A nanobody against ribosomal protein bS6

The starting design was a 115-residue nanobody modelled against the β-sheet and an adjoining loop of bS6, a small ribosomal subunit protein from Planctomycetota. All structures and changes in binding described here were computed, not measured.

Target: MPNVPTVSYEAMFLFPQGATADLKGAVEHIKDILTRNGATIIALKKWGDRPLAYPIDKQKRGLYILCYFSVTTDKLGTIERSFNLSEQIIRQLIVRADHLTLEEMQAAEGQADLLIEANLRAESAPAPAAPAAAAPNA

Starting nanobody: EVQLVESGGGLVQTGDSLRLSCAASGSITSDASLAWFRQAPGKQRELVARVPIFGFILYADFAKVRFTISRDTAKQTVYLQMSSLRPEDTAVYYCAVDNLYSSYWGQGTQVTVSS

Modelled complex:
């Protein structure tokens, strides 16, 4: 039986600013790739709409999404390849993050919680937020 | 392979400033994530500041105003500038570097802040 460890990872994704007017689409794309490869999503956070250091595909700005996830190490290559082949993602980088606690990965200040935000937008507006996870945007 | 050595710790007074350095003996590329952690006696290790890939910075709430993380890629060095130190900042401070395949952890440097 394989004895493959589960490791936590930090990923940053760059999307085109105009191509992802629907945050739901970007979030679902990331979630689909991760979950079909057995990953558990710990956090997804909009990092920002930022100027790029240099133009990429004639884009001067991009949408950055920060993700923490865990997966067995044997799945990482398939995940990375899937993100590299994505027509929606301009760039991605993944590094290990197993030094961080669950609380540290889920902590965000000044960033929207994309898991909560995407679910609210996927439902017809404006359902009241769930109590324990009352979304800051609700 | 990267080896990390922290330095710059010591005994200081409340209100003082202190700069920690983390020297790397291997290549730290721009696509590595960098961090400082701390562990006070009897406490769990906690994040102080992290530079995710792409170079944006995350601070723990207690560090946002008083601490600044930075890097000098040419010197393969990560810094933590600490100001307005308090006794609660007393801890061993650890440097960490993460890339896709490996995580590296320093041995720590002691910071003690007296009242």
């Amino acid at each position: 039986m394989p004895n493959v460890p589960t490791v936590s990872y930090e990923a940053m994704f760059l999307f085109p600013q105009g191509a992802t007017a629907d945050l739901k689409g970007a979030v679902e794309h990331i979630k689909d790739i991760l979950t079909r490869n057995g990953a558990t999503i710990i956090a997804l956070k909009k990092w920002g709409d930022r100027p790029l250091a240099y133009p990429i595909d004639k884009q001067k700005r991009g949408l950055y999404i920060l993700c923490y996830f865990s997966v067995t190490t044997d799945k990482l290559g398939t995940i990375e390849r899937s993100f590299n082949l994505s027509e929606q993602i301009i760039r991605q980088l993944i590094v290990r993050a197993d030094h961080l606690t669950l609380e540290e990965m889920q902590a965000a200040e000044g960033q929207a919680d994309l898991l909560i935000e995407a679910n609210l937008r996927a439902e017809s507006a404006p359902a009241p937020a769930a109590p324990a996870a009352a979304a800051p945007n609700a | 392979e990267v080896q990390l050595v922290e330095s710059g710790g010591g005994l200081v007074q409340t209100g003082d400033s202190l700069r920690l350095s983390c020297a790397a003996s291997g290549s730290i590329t721009s696509d590595a994530s960098l961090a400082w952690f701390r562990q006070a006696p009897g406490k769990q290790r906690e994040l102080v500041a992290r530079v995710p890939i792409f170079g944006f910075i995350l601070y723990a709430d207690f560090a946002k105003v008083r601490f600044t993380i930075s890097r000098d890629t040419a010197k393969q060095t990560v810094y933590l500038q600490m100001s307005s130190l308090r006794p609660e900042d007393t801890a061993v401070y650890y440097c960490a570097v993460d890339n896709l395949y490996s995580s590296y952890w320093g041995q720590g440097t002691q910071v003690t802040v007296s009242s």

Numbering runs sequentially along each chain, with no antibody scheme. The binder's CDR2 laid I53, F54 and F56 over a largely hydrophobic patch including target M12, W47, Y64 and L93, while binder R50 made a salt bridge with target E10. CDR3 ran alongside target I94 to R96, and framework F37 and W105 rested against target H99.

The first round, I53L+I57Q+N99E, was expected to raise affinity for the target. In CDR2, L53 kept the isoleucine's contacts with target A11, M12 and L93, extended to I94 and V95, and added a backbone hydrogen bond to E10. Q57 still only grazed target W47, and CDR3's E99 retained the main-chain hydrogen bond with target R96. Leucine branches farther from the backbone and may have fitted the sheet better, though it was not tested alone. This variant became the incumbent.

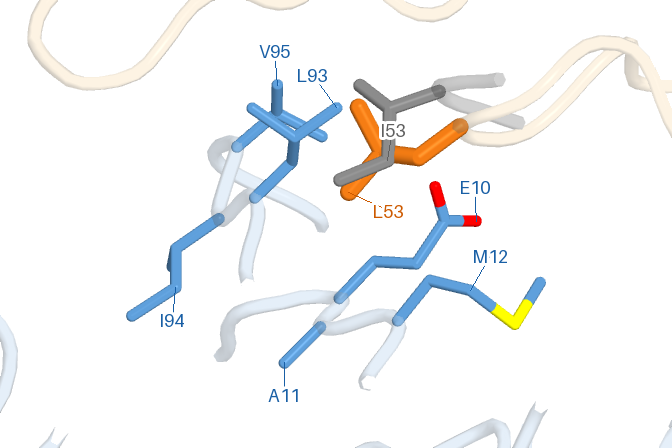
I53L beside target E10, A11, M12 and L93 to V95, with the old side chain gray, the new one orange and target residues blue. Throughout, dashed lines are the polar contacts of just the one model drawn; the discussion ignores those that don't recur across predictions.

With L53Y+F56L+L100M, the predicted grip was far looser than before. No reliable pose emerged, so there were no new contacts to read. The mutations altered leucine 53 on the sheet, the ring of 56 against target M12, W47, R50 and Y64, and CDR3's leucine against target L76 and I94. Any of these hydrophobic fits could have suffered, and the incumbent stayed.

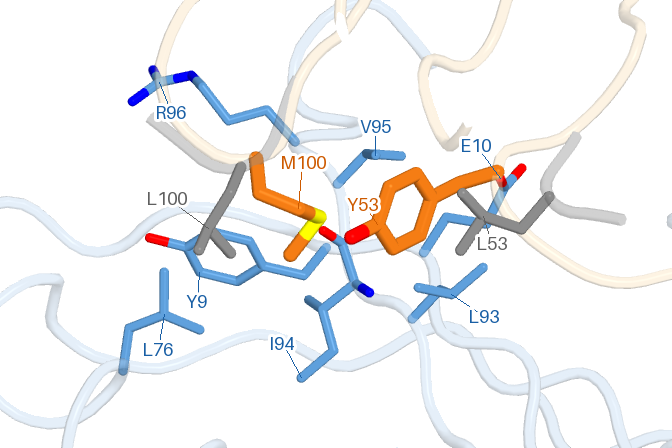
L100M and L53Y laid onto the earlier pose, near target E10, L76 and L93 to R96.

Relative to the incumbent, P52M was predicted to bind better. This CDR2 proline had hardly reached target E10, whereas methionine packed against E10, W47 and L66. Binder L53 also gained packing on E10, while L58 lost its packing on W47. The long, flexible side chain seemed to fill hydrophobic space that proline could not reach, and it was carried forward.

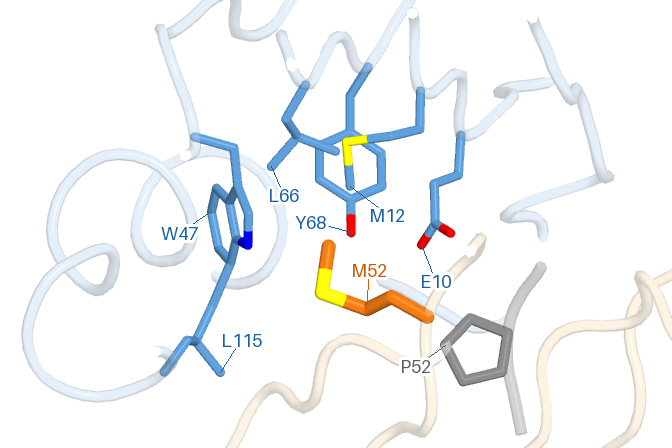
P52M among target E10, M12, W47, L66 and Y68.

The R50K variant was predicted to keep about the same affinity. Lysine preserved CDR2's salt bridge with target E10 but gave up arginine's packing on target L100, and small backbone contacts shifted elsewhere. Either positive side chain apparently served the glutamate. The incumbent kept its arginine.

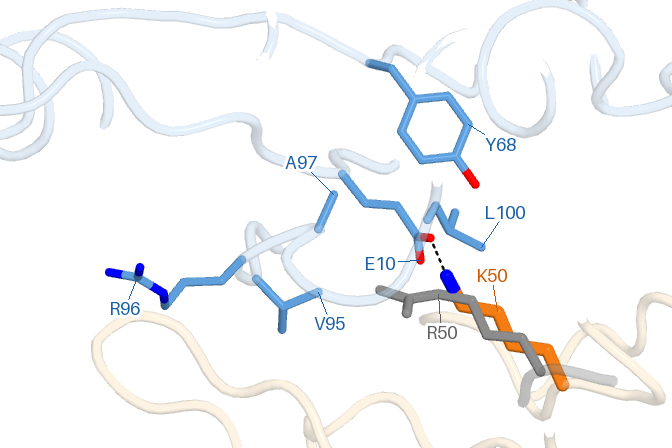
R50K with target E10, Y68, R96 and L100.

Y59H came next, with no real change from the incumbent in predicted binding. Neither ring made a lasting target contact at this CDR2 position, which plausibly explained the indifference. Binder D61 came near the like-charged target E109 without evident cost, and tyrosine remained.

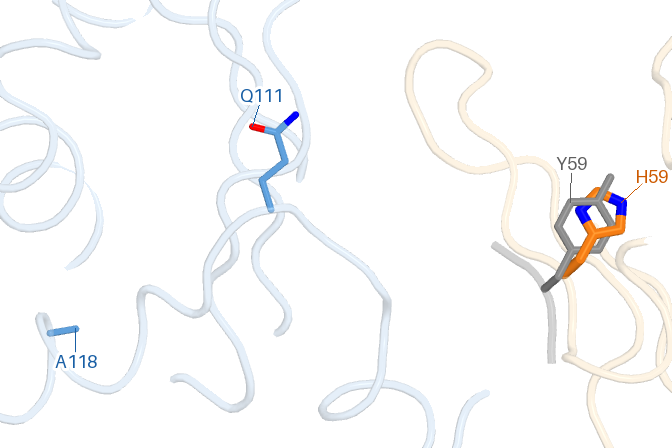
Y59H with target Q111 and A118.

E99W+S103M in CDR3 was expected to lower affinity sharply. The variant had no dependable pose. Binder E99 had bonded to target R96 through its backbone, and S103 had lightly brushed target R96, D98 and H99. Added bulk may have disturbed the loop beside this polar stretch, but the two mutations could not be separated, and both were dropped.

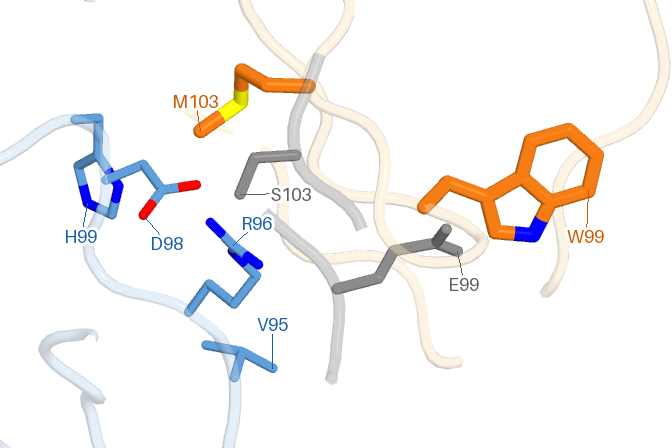
S103M and E99W near target V95, R96, D98 and H99.

The modelled grip of S33V+D98S was tighter than before. In CDR1, serine 33 had only skimmed target E10 and V95, while valine packed on V95, a natural hydrophobic partner. In CDR3, S98 kept the aspartate's packing on V95 and hydrogen bond to target H99, and added a bond to the backbone of target R96. Elsewhere, binder R50 gained a hydrogen bond to target Y68 and F54 reached target L14, though L53 lost its backbone bond. The pair shared the credit and entered the incumbent together.

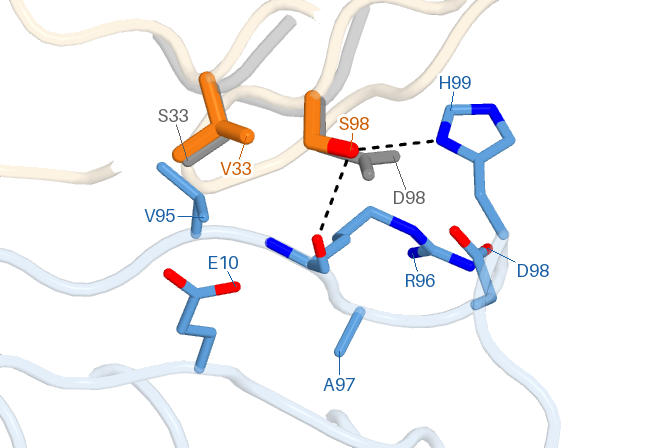
D98S and S33V with target E10 and V95 to H99.

Against that incumbent, R50H+F56H+S102P was predicted to bind far worse. No trustworthy pose was found. Histidine, short and mostly neutral, would be a poor substitute for the arginine that engaged target E10 and Y68, and more polar than the phenylalanine lying against target M12 and W47. Proline could also have constrained CDR3, where S102 had just grazed target R96. The cause remained unresolved, and none was kept.

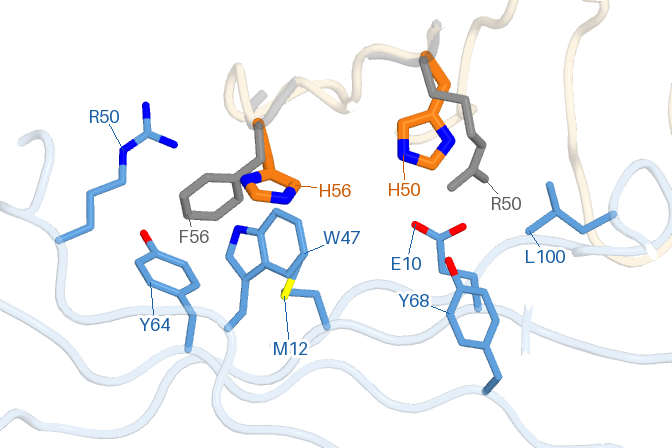
F56H and R50H laid onto the earlier pose, near target E10, M12, W47, Y64 and Y68.

The S98A variant essentially held its computed affinity. Alanine still packed on target V95 but lost serine's hydrogen bonds to target R96 and H99. Those bonds therefore appeared dispensable, and a small side chain may have mattered more than a hydroxyl. Serine stayed.

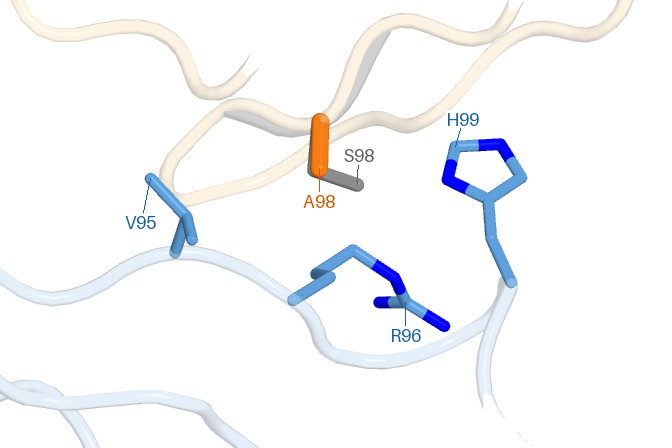
S98A beside target V95, R96 and H99.

For L58Q+L100I+S102G, the prediction was again level with the incumbent. Glutamine 58 lost the leucine's faint touch on target W47, isoleucine 100 preserved the packing on target L76 and I94, and glycine 102 skimmed target R96 as serine had. A conservative swap and two peripheral ones evidently disturbed little, and they were not adopted.

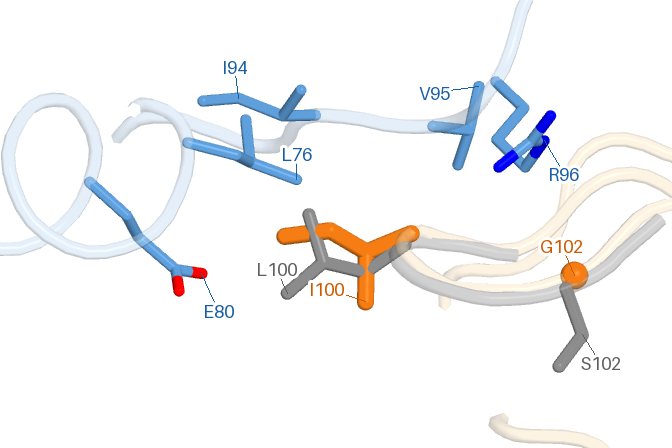
L100I and S102G with target L76, E80 and I94 to R96.

L58M+S98Y was expected to reduce affinity. Methionine 58 traded a marginal contact with target W47 for one with E109. Tyrosine 98 packed on target V95 and H99 without serine's hydrogen bonds, and binder F54, A96 and S103 each lost packing. Since alanine had managed without those bonds, the ring's bulk was the likelier problem, although L58M could not be excluded. The incumbent stood.

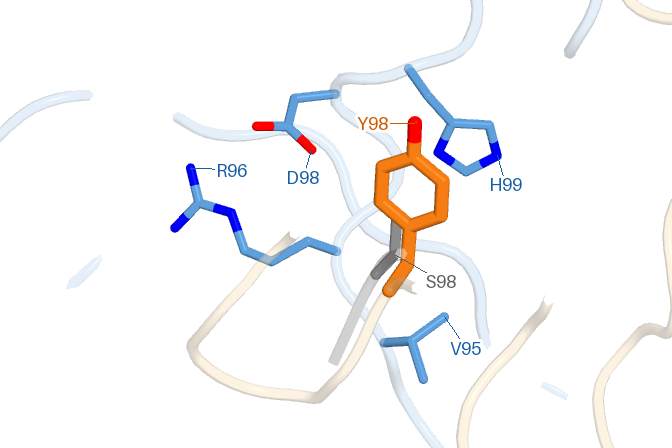
S98Y next to target V95, R96, D98 and H99.

The predicted hold of V33Y+M52F was looser than the incumbent's. Tyrosine 33 replaced valine's packing on target V95 with glancing contacts. Phenylalanine 52 packed on target E10, M12 and W47 but missed L66, and neighboring binder L53 lost its packing on target E10, A11 and V95. One or both rings may have pushed that leucine out of place, and neither was retained.

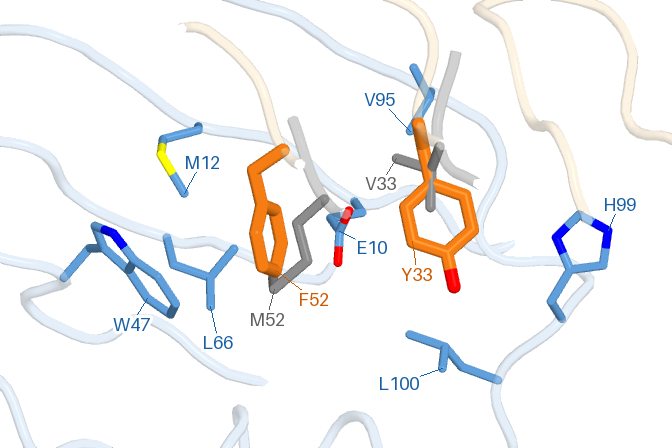
M52F and V33Y among target E10, M12, W47, L66 and V95.

Compared with the incumbent, L53M+G55V+S103A was expected to bind much more weakly. It yielded no credible pose. Leucine 53 had been seated on the sheet, and serine 103 had packed on target R96 and hydrogen bonded to target D98. Glycine 55 had no stable contact, but may have allowed a CDR2 turn that valine would strain. No single mutation could be blamed, and all were discarded.

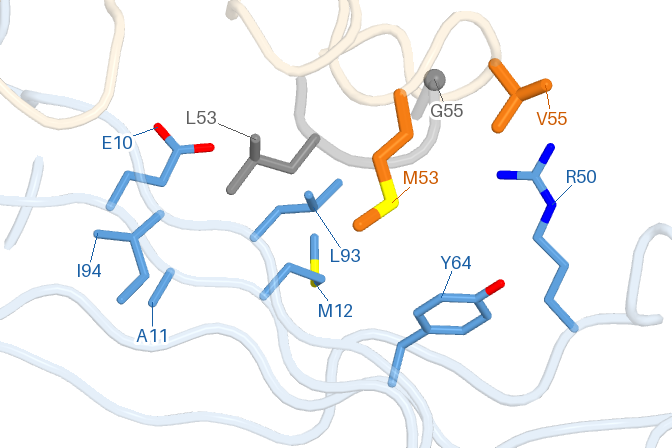
L53M and G55V laid onto the earlier pose, near target E10 to M12, Y64 and L93.

The E99A variant was computed to retain its affinity. The main-chain hydrogen bond with target R96 survived, as it had with asparagine and glutamate, suggesting that the binder's charge here contributed little. Binder R50 lost its bond to target Y68 without apparent penalty. Glutamate remained.

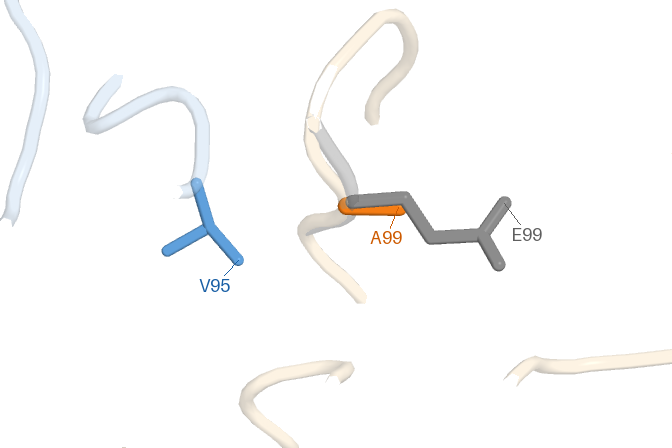
E99A with target V95.

L100R in the binder was scarcely different from the incumbent in predicted binding. Arginine left leucine's contacts, target L76 and I94, to pack against target E80 and form a salt bridge with it. Some packing by binder F54, Y101 and S103 also went. The new charge pair may simply have offset the losses, and leucine stayed.

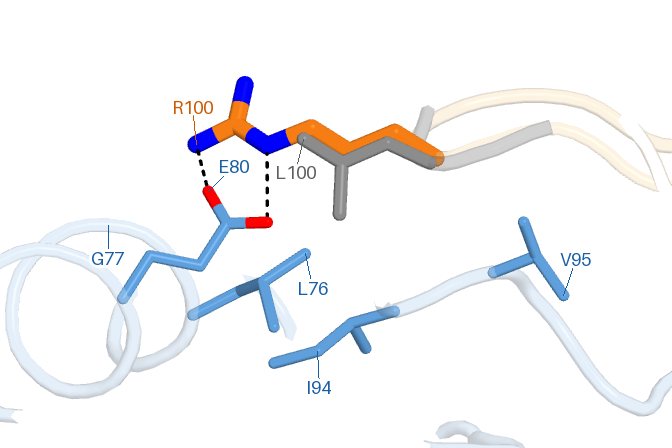
L100R with target L76, E80, I94 and V95.

The best design overall carried S33V+P52M+I53L+I57Q+D98S+N99E. It had a confidently modelled interface and was predicted to bind far better than the start.

Final nanobody: EVQLVESGGGLVQTGDSLRLSCAASGSITSDAVLAWFRQAPGKQRELVARVMLFGFQLYADFAKVRFTISRDTAKQTVYLQMSSLRPEDTAVYYCAVSELYSSYWGQGTQVTVSS

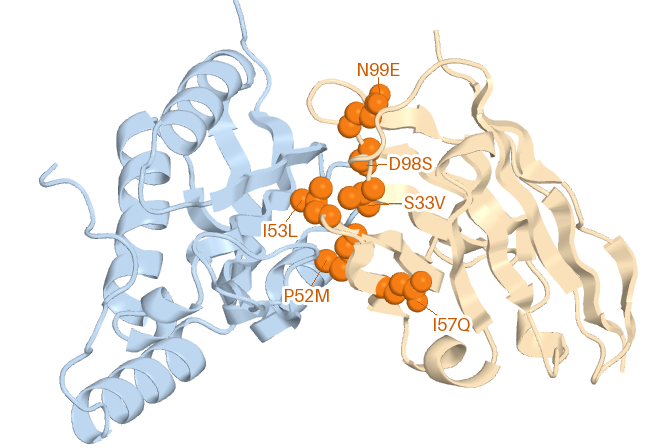
The whole final complex, with the target pale blue, the binder pale orange and side chains that differ from the start as orange spheres.

The predictions favored a hydrophobic CDR2 over the target's sheet: methionine at 52 reaching W47 and L66, leucine at 53 across A11, M12, L93 and V95, and phenylalanines at 54 and 56 around M12 and Y64, though 54 was never varied. They favored arginine or lysine at binder 50 facing target E10, and compact side chains against target V95, with valine at 33 and serine or alanine at 98. Binder 99 held target R96 through its backbone, while binder 100 could use either an aliphatic side chain on target L76 and I94 or arginine toward E80. Framework F37 and W105 remained against target H99.

The predictions argued against large rings at binder 33, 52, 53, 98 and 99, and against giving up the positive charge at 50, F56, G55 or S103. Each of those warnings came from combined mutations, so it was firmer for the combination than for any one position.